# Editing a nanobody against a strand surface of PqqD

An exposed stretch of β-strand poses a mixed chemical problem for a binder. Its backbone offers hydrogen bonds that demand precise alignment, while its side chains place hydrophobic, polar and charged groups close together. Here such a surface belongs to coenzyme PQQ synthesis protein D (PqqD) from Salinarimonas, and the binder is a 123-residue nanobody. All structures and binding effects described below are computational predictions, not measurements.

Target sequence: MTETARLVAASPSCVETAFGEGIVLLDLGDNTCFRLNAVSTIVWRALPQAGTGAVPVDDLVARVTDTFAVDEARCRADVERLVGLMAERGLVRVEETSTSAAEDAHAPAVAP

Starting nanobody: QVQLQESGGGLVQAGGSLRLSCAASGRTSSIILMGWFRQAPGKEREFVTAINVGDGTTNYADSVKGRFTISRDNAKNTAYLQMNSLKPEDTAVYYCAGVVEDEDSPWVGTLYWGQGTQVTVSS

Predicted complex (target, then binder):
């Protein structure tokens, strides 16, 4: 059984600045900006820089559920949508790998 | 659809002061941040400061904290950068920047630039 894992890393060209309870990311390479709310900022700050590693989406979901008491399935959907939007804008890089793993893809149980 | 016009650059001796202005025109109601970046010869453009148009919160690069102050006149859609205790290391082209929200996707915006104004600090 092969399971495909999605790994995410931050693009190196972004500058961030505080905005409300979150941040604004400024991509100086193409002059795009992306406003992140508090939840999205947690996801962004969990990302390694490209070339120093990448993390699976499950780790991003876990980071959010560690901080907020939210429904895991809803959180996963929102994180996946966010990662997709960031990838479309070149803010993150998403790689898929094939792994030999159990088919269980559950997120850790967390109570912050 | 937003234009940014800087003014106030020039030559000043170390320890001196300058005040930069950035007037925004066009579709200014969509601007959520205004600020400055700078670029010294042979270096990458770097963040200096920004102000949140809605709540007035400011952010500063560590290299300018305590010396530079950003402010905004909402009625004139103009941001100001007061630069005090200038050092030769502050010599750069200073670019006004504005972040404009996308009407259809408030998570996404566009970064607009002015044409830049030269600040030269002599020792």
């Amino acid at each position: 059984m092969t399971e495909t894992a999605r790994l995410v890393a931050a693009s190196p060209s972004c500058v961030e600045t505080a905005f409300g309870e979150g941040i604004v990311l400024l991509d100086l390479g193409d002059n795009t900006c992306f406003r992140l709310n508090a939840v999205s900022t947690i996801v962004w700050r969990a990302l390694p820089q490209a070339g120093t590693g990448a993390v699976p989406v499950d780790d991003l979901v876990a980071r959010v559920t560690d901080t907020f008491a939210v429904d895991e399935a809803r959180c996963r959907a929102d994180v996946e949508r966010l990662v997709g939007l960031m990838a479309e804008r070149g803010l993150v890089r998403v790689e898929e790998t094939s792994t030999s793993a159990a088919e269980d893809a559950h997120a850790p149980a967390v109570a912050p | 659809q937003v234009q940014l016009q800087e003014s106030g650059g020039g030559l000043v001796q170390a320890g001196g002061s300058l005040r930069l202005s950035c007037a925004a025109s066009g579709r200014t109601s969509s601007i959520i941040l205004m600020g400055w970046f700078r670029q010294a010869p042979g270096k990458e453009r770097e963040f200096v400061t920004a102000i949140n148009v809605g709540d007035g919160t400011t952010n500063y690069a560590d290299s300018v904290k305590g010396r530079f102050t950003i402010s905004r006149d909402n009625a004139k859609n103009t941001a100001y950068l007061q630069m005090n205790s200038l050092k030769p290391e502050d010599t750069a082209v200073y670019y006004c920047a504005g972040v404009v929200e996308d009407e259809d996707s408030p998570w996404v915006g566009t970064l607009y630039w002015g044409q830049g104004t030269q600040v030269t600090v002599s020792s």

Numbering is sequential along each chain and follows no antibody scheme. In the starting model, the binder's CDR3 loop runs along target Asn31, Cys33 and Arg35, while CDR1 and CDR2 meet target Phe19 and framework residues cover target Leu26 and Leu28. Each step edits the running best, initially this starting design, and is compared with it.

## Step 1: N59S, P106S, W107Y and L111F

Binder Asn59 hydrogen-bonds to target Thr17 and the Ala18 backbone, and binder Pro106 grazes Arg35. Binder Trp107 lies against Phe34, Leu82 and Leu85, and binder Leu111 against Asn31 and Cys33, with backbone bonds to Arg35 and Asn31, respectively. In the model, the combined edits appear to be neutral, and they are not kept.

The hydrogen bonds all survive, and Ser106 remains peripheral. Tyr107 loses the target's leucines, whereas Phe111 spreads over target Leu26, Leu28 and their neighbors. Gains and losses may cancel.

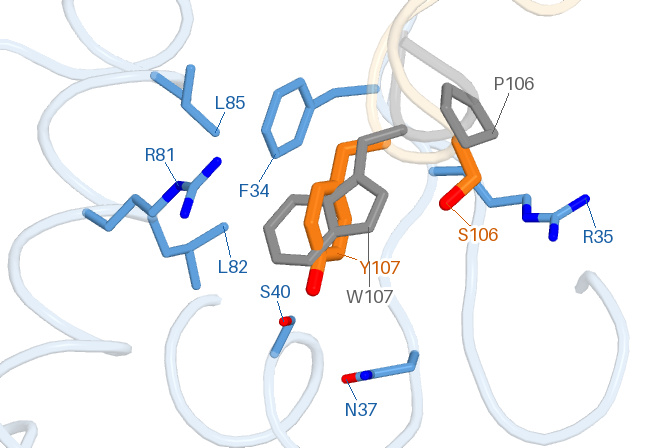
W107Y and P106S near target Phe34, Arg35, Leu82 and Leu85, with old side chains in gray, new ones in orange and target residues in blue. Dashes in these pictures mark polar contacts in a single prediction; the description keeps to bonds found in a majority of the models.

## Step 2: E101W

Binder Glu101, in CDR3, forms a salt bridge with target Arg35. With tryptophan here, the binder is predicted to bind more strongly, and this variant becomes the running best.

Trp101 rests against Arg35. An indole can cover an arginine's aliphatic stem and attract its cationic head, which may be worth more than a solvent-exposed ion pair. Elsewhere, binder Phe47 gains target Val15 and binder Trp107 loses Leu82.

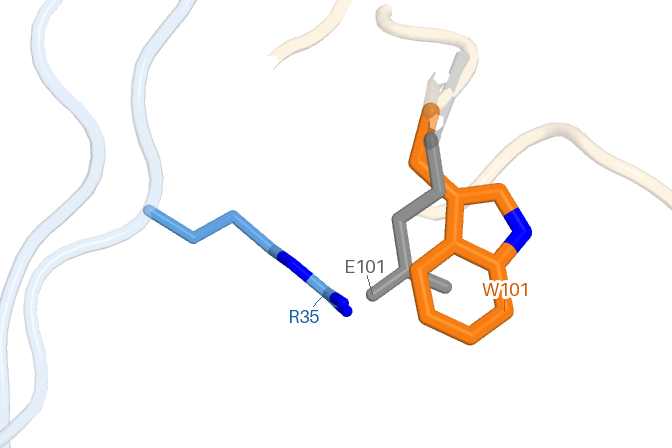
E101W beside target Arg35.

## Step 3: G109Y

Binder Gly109, in CDR3, makes a backbone-to-backbone hydrogen bond with target Cys33. For G109Y, the model expects binding to fall sharply, and the edit is dropped.

The variant cannot be placed reliably on the target. Glycine lets backbones approach closely, and a tyrosine ring probably obstructs that approach.

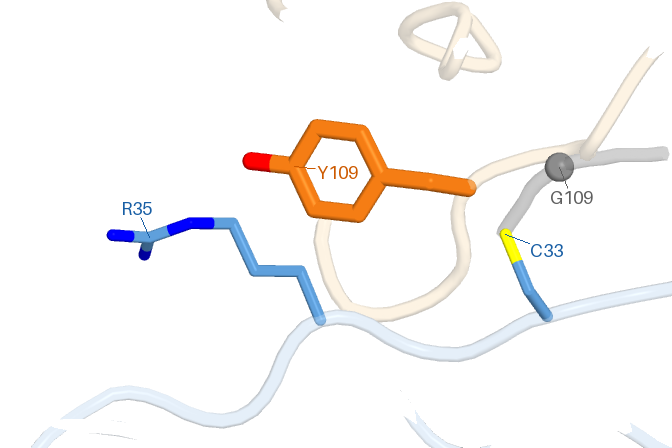
G109Y with target Cys33 and Arg35.

## Step 4: I32S, N59V, G109M and L111V

Binder Ile32 touches target Phe19, Asn59 bonds to target Thr17 and Ala18, and Gly109 and Leu111 pair with the target backbone. This variant seems, by prediction, to bind far less strongly than the running best and is set aside.

No dependable complex emerges. Replacing Gly109 could be sufficient, given step 3, but the edits cannot be separated.

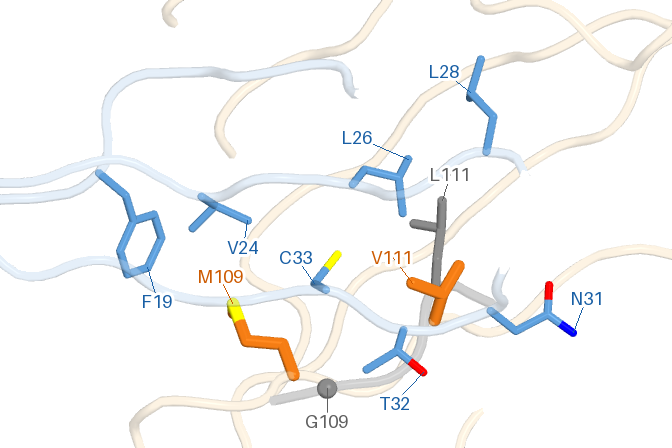
L111V and G109M near target Val24, Leu26, Asn31 and Cys33.

## Step 5: T110V

Binder Thr110, in CDR3, only brushes target Asn31 and Cys33. T110V is predicted to disfavor binding and is not retained.

Val110 makes the same marginal contacts, so they do not explain the loss. Valine is close to threonine in shape, which suggests that the hydroxyl matters, perhaps to the loop's conformation.

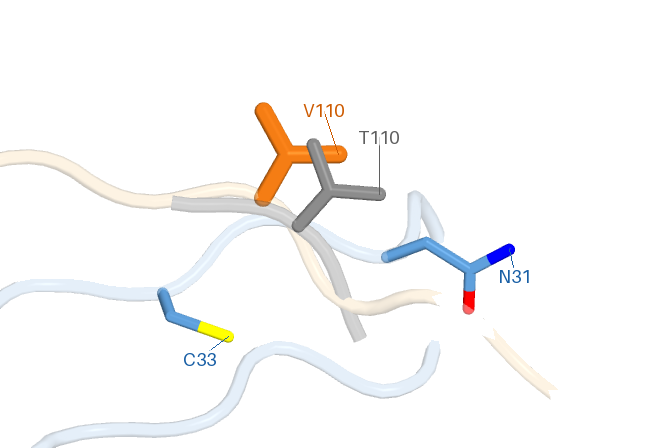
T110V beside target Asn31 and Cys33.

## Step 6: L111I

Binder Leu111 bonds to the backbone of target Asn31 and lies against Asn31 and Cys33. Following L111I, the computed binding is about as strong as before, so leucine stays.

Ile111 preserves the backbone bond and trades target Cys33 for Leu26 and Thr32. A hydrophobic side chain of equal size apparently serves equally well.

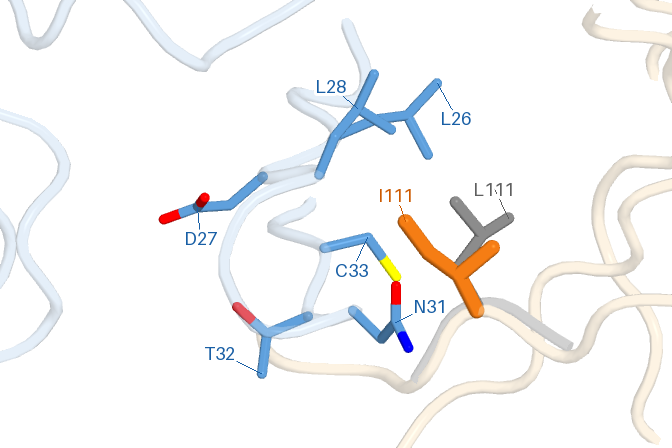
L111I among target Leu26, Asn31, Thr32 and Cys33.

## Step 7: N59D

Binder Asn59, in CDR2, hydrogen-bonds to target Thr17 and the backbone of Ala18. N59D appears to be neutral for predicted binding, and the running best is unchanged.

Asp59 keeps both bonds, as serine did in step 1. A short polar side chain seems to be what counts, with little regard to its charge.

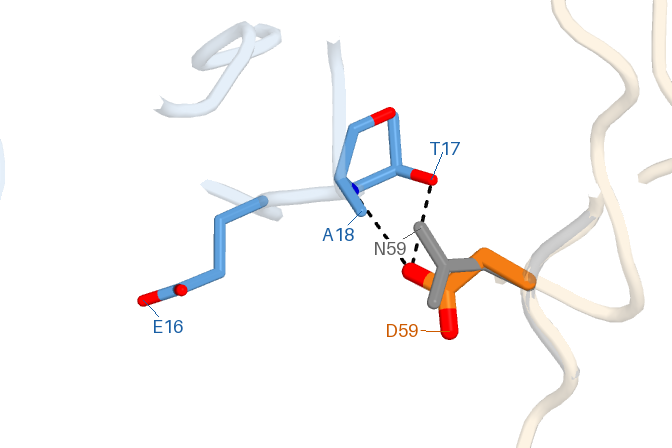
N59D near target Glu16, Thr17 and Ala18, with the old binder laid onto the new pose.

## Step 8: G109L

Binder Gly109 pairs with the backbone of target Cys33. If it is edited to leucine, the binder is expected to bind much less strongly, and glycine is retained.

The model finds no convincing arrangement. An aliphatic side chain fares as poorly as the aromatic one, pointing to a lack of room.

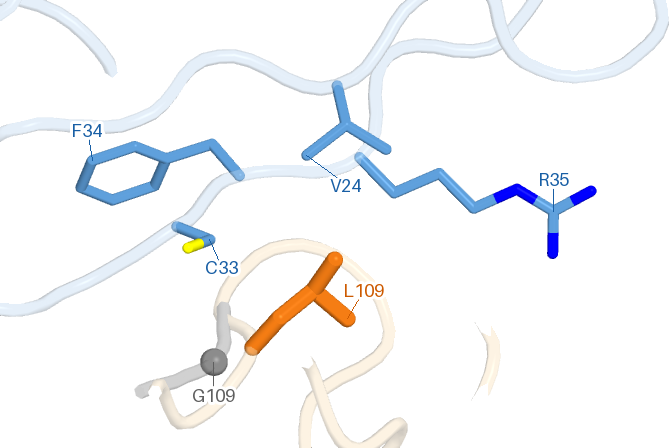
G109L near target Val24, Cys33, Phe34 and Arg35.

## Step 9: A50Y

Binder Ala50, in CDR2, makes glancing contact with target Thr17. For A50Y, the model expects binding to fall, and the edit is discarded.

Tyr50 reaches target Thr17, Ala18 and Phe19 and hydrogen-bonds to the Ala18 backbone. However, binder Phe37 loses target Leu28 and binder Phe47 loses Val15. The large ring may prop the framework away from the target, costing more than it adds.

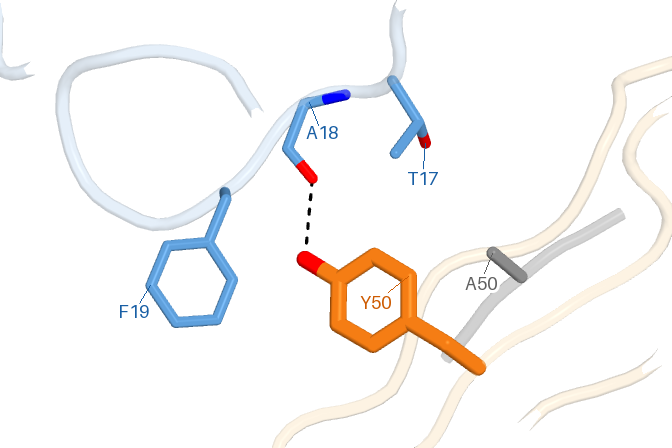
A50Y with target Thr17, Ala18 and Phe19.

## Step 10: L111G

Binder Leu111 supplies both a backbone bond to target Asn31 and side-chain contact with Asn31 and Cys33. The L111G variant is predicted to bind far less strongly than the running best and goes no further.

Its position on the target is unresolved. Glycine could still form the bond, so the likely costs are lost hydrophobic cover and a looser loop.

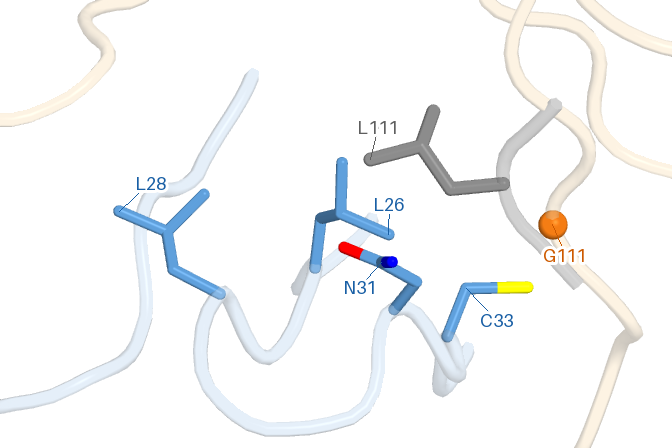
L111G near target Leu26, Leu28, Asn31 and Cys33.

## Step 11: V99E, S105T, G109V and L111A

In the binder's CDR3, Val99 touches target Cys33, Ser105 skims target Arg89, and Gly109 and Leu111 hold the strand pairing. Together these edits strongly disfavor binding in the model, and none is kept.

No reliable pose results. Crowding at 109, lost bulk at 111 and a charge in place of Val99 are all plausible causes.

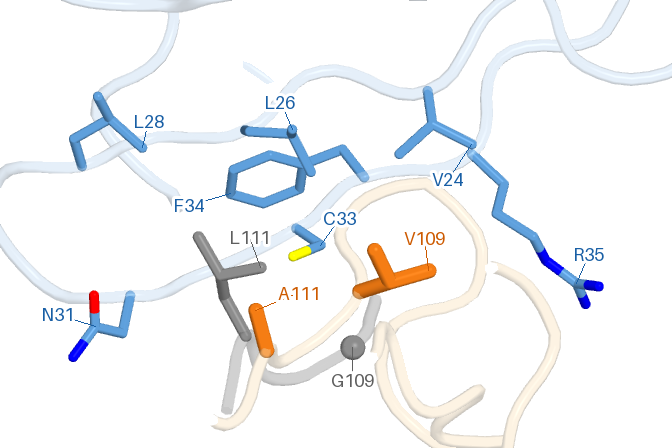
L111A and G109V near target Leu26, Asn31 and Cys33, with the variant laid onto the earlier design's pose.

## Step 12: L111P

The backbone of binder Leu111 is hydrogen-bonded to that of target Asn31. Following L111P, the binder is predicted to bind far more weakly, and the edit is dropped.

The complex is no longer well defined. Proline lacks an amide hydrogen, fits poorly in strands and has less reach than leucine, so it probably harms both pairing and packing.

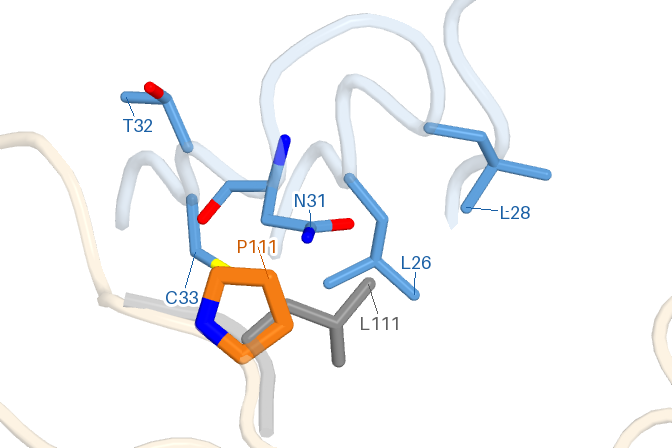
L111P near target Leu26, Asn31, Thr32 and Cys33, with the variant laid onto the earlier design's pose.

## Step 13: T110D

Binder Thr110 lies at the fringe of target Asn31 and Cys33. In the computation, T110D appears to compromise binding, so threonine remains.

The contacts are again unchanged and offer no explanation. Since valine also falls short, threonine's combination of a hydroxyl and a strand-favoring branched shape may be what suits this position.

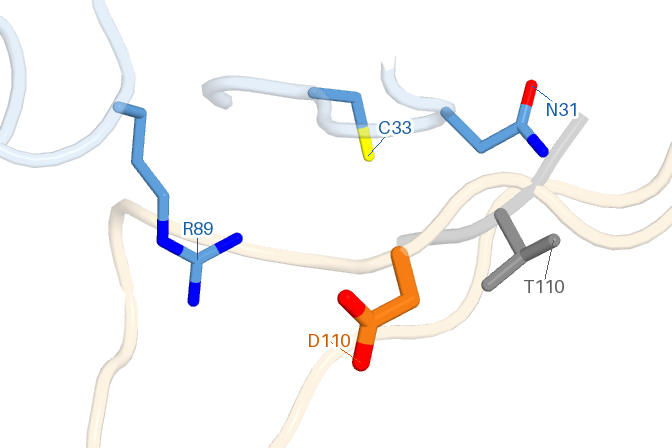
T110D with target Asn31, Cys33 and Arg89.

## Step 14: L33N

Binder Leu33, in CDR1, sits against target Phe19 and Val24. With asparagine here, the binder is expected to bind less strongly, and the edit is not adopted.

Asn33 keeps Phe19 but loses Val24. Binder Ala50 and Val99 replace Ile32 and Asn52 around target Phe19, and binder Phe47 leaves Val15. A polar amide is probably a poor partner for this hydrophobic patch.

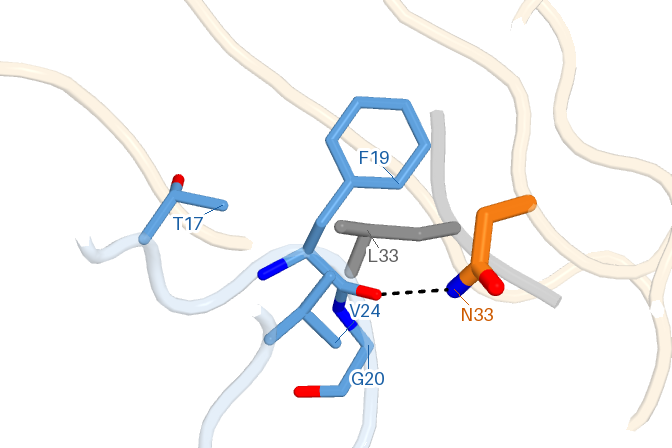
L33N near target Phe19 and Val24.

## Step 15: L33Y, N52F, G109T and L111T

Binder Leu33 and Asn52 both touch target Phe19, while Gly109 and Leu111 bond to target Cys33 and Asn31. Predicted binding seems far weaker for this variant than for the running best, which stays in place.

The model cannot settle on a pose. Because Gly109 is among the residues replaced, little can be concluded about the new aromatic rings.

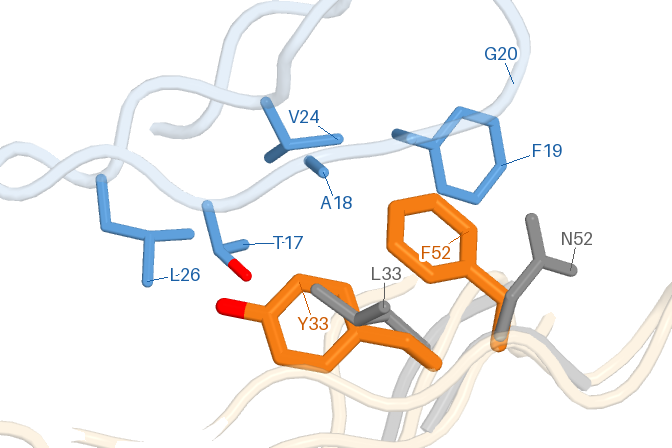
L33Y and N52F around target Phe19, Gly20 and Val24, with the variant laid onto the earlier design's pose.

## Step 16: N59L

Binder Asn59 uses its amide to bond with target Thr17 and the Ala18 backbone. N59L disfavors binding in the prediction and is left out.

Leu59 touches Thr17 but forms neither bond. As the similarly sized aspartate is tolerated, missing polarity is the likely cause.

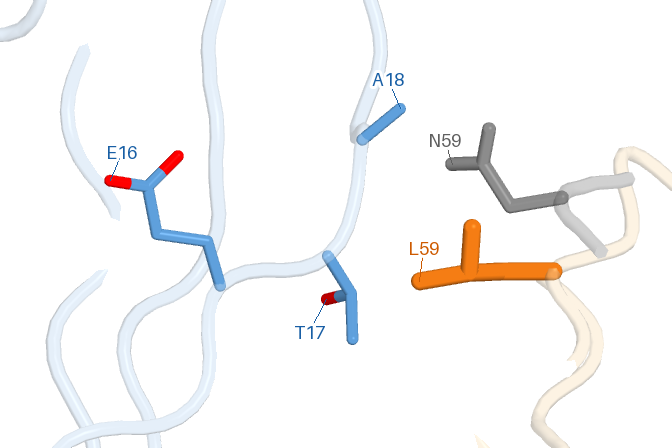
N59L beside target Thr17 and Ala18.

## Step 17: G109P

Binder Gly109 contacts the target through its backbone bond to Cys33. Following G109P, modelled binding is weaker, and glycine stays.

The binder adopts a shifted pose, with Pro109 against target Val24, Cys33, Phe34 and Arg35. Other contacts form, but the backbone bonds to Cys33 and Asn31 disappear, as does the bond from binder Asn59 to Thr17. Even this compact ring seems incompatible with the original pairing.

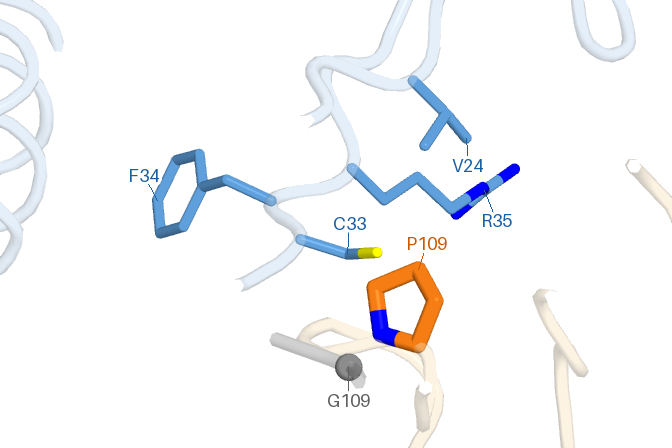
G109P with target Val24, Cys33, Phe34 and Arg35.

## Step 18: I32A, N52T, N59D and W107S

Binder Ile32 and Asn52 touch target Phe19, and Asn59 bonds to Thr17 and Ala18. Binder Trp107 lies against target Phe34, Leu85 and Arg89 and pairs with the Arg35 backbone. The set appears to boost predicted binding and becomes the running best.

Ala32 and Thr52 still meet Phe19, Asp59 keeps its bonds, and Ser107 retains only the backbone bond. Binder Trp101 now reaches target Phe19, so smaller side chains may let the surfaces settle together. N59D alone was neutral, and no single edit can be credited.

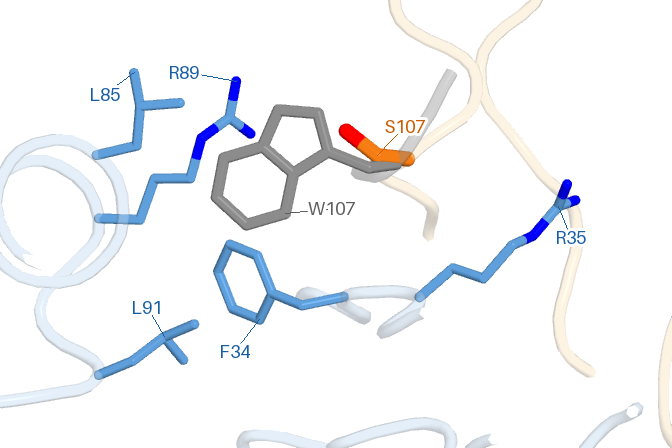
W107S near target Phe34, Arg35, Leu85 and Arg89.

## Step 19: V108R

Binder Val108, in CDR3, rests against target Phe34. With arginine here, the binder is predicted to bind more strongly, and the edit is carried forward.

Arg108 also contacts Phe34, and binder Phe37 gains target Val15. Arginine's long stem and cationic head can both suit an aromatic ring, although the contacts alone do not establish the reason.

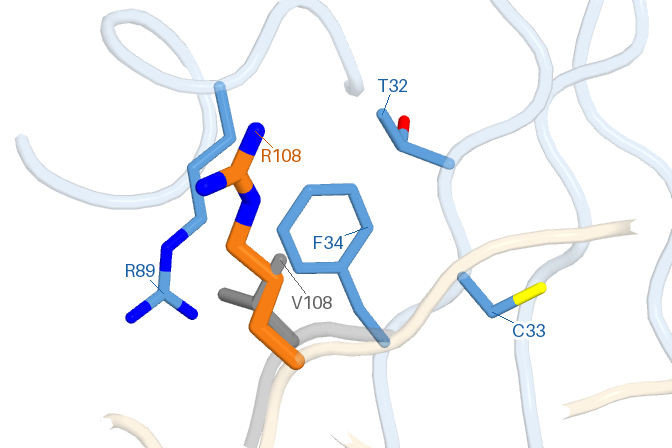
V108R with target Thr32, Cys33, Phe34 and Arg89.

## The resulting design

The best design overall carries I32A, N52T, N59D, E101W, W107S and V108R. It is predicted to bind far better than the starting nanobody, with moderate confidence in the modelled interface.

Final sequence: QVQLQESGGGLVQAGGSLRLSCAASGRTSSIALMGWFRQAPGKEREFVTAITVGDGTTDYADSVKGRFTISRDNAKNTAYLQMNSLKPEDTAVYYCAGVVWDEDSPSRGTLYWGQGTQVTVSS

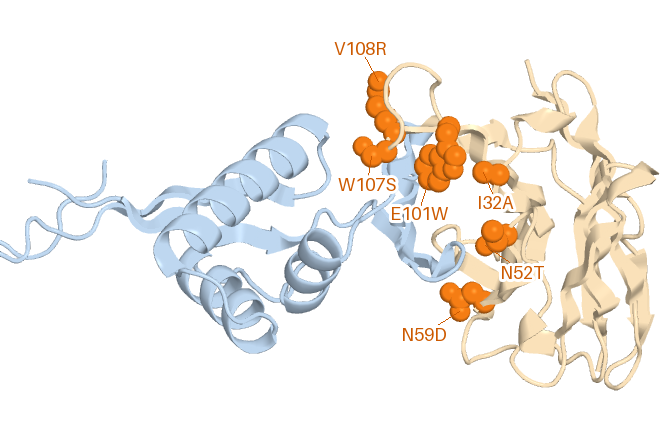
The final complex, with the target in pale blue, the binder in pale orange and side chains that differ from the start as orange spheres.

## What this target wants from a binder

The predictions favor backbone pairing between binder positions 107, 109 and 111 and target Arg35, Cys33 and Asn31. Along this stretch, they prefer glycine at 109, threonine at 110 and a sizeable hydrophobic residue such as leucine or isoleucine at 111. Serine suffices at 107 in the final combination, and arginine is preferred to valine at 108, beside target Phe34.

Tryptophan is favored at binder position 101, where it spans target Phe19, Val24, Cys33 and Arg35 in the final model. Binder Leu33, Ala32 and Thr52 also surround Phe19, and position 59 calls for a short polar side chain facing target Thr17 and Ala18. Framework Phe37, Phe47 and Trp113, which were never varied, cover target Val15, Leu26 and Leu28.

The models argue against replacing the binder's Gly109 or Thr110, and against glycine or proline at 111, tyrosine at 50, asparagine at 33 and leucine at 59. New contacts are not favored when they come at the expense of the strand pairing or the framework's hydrophobic cover.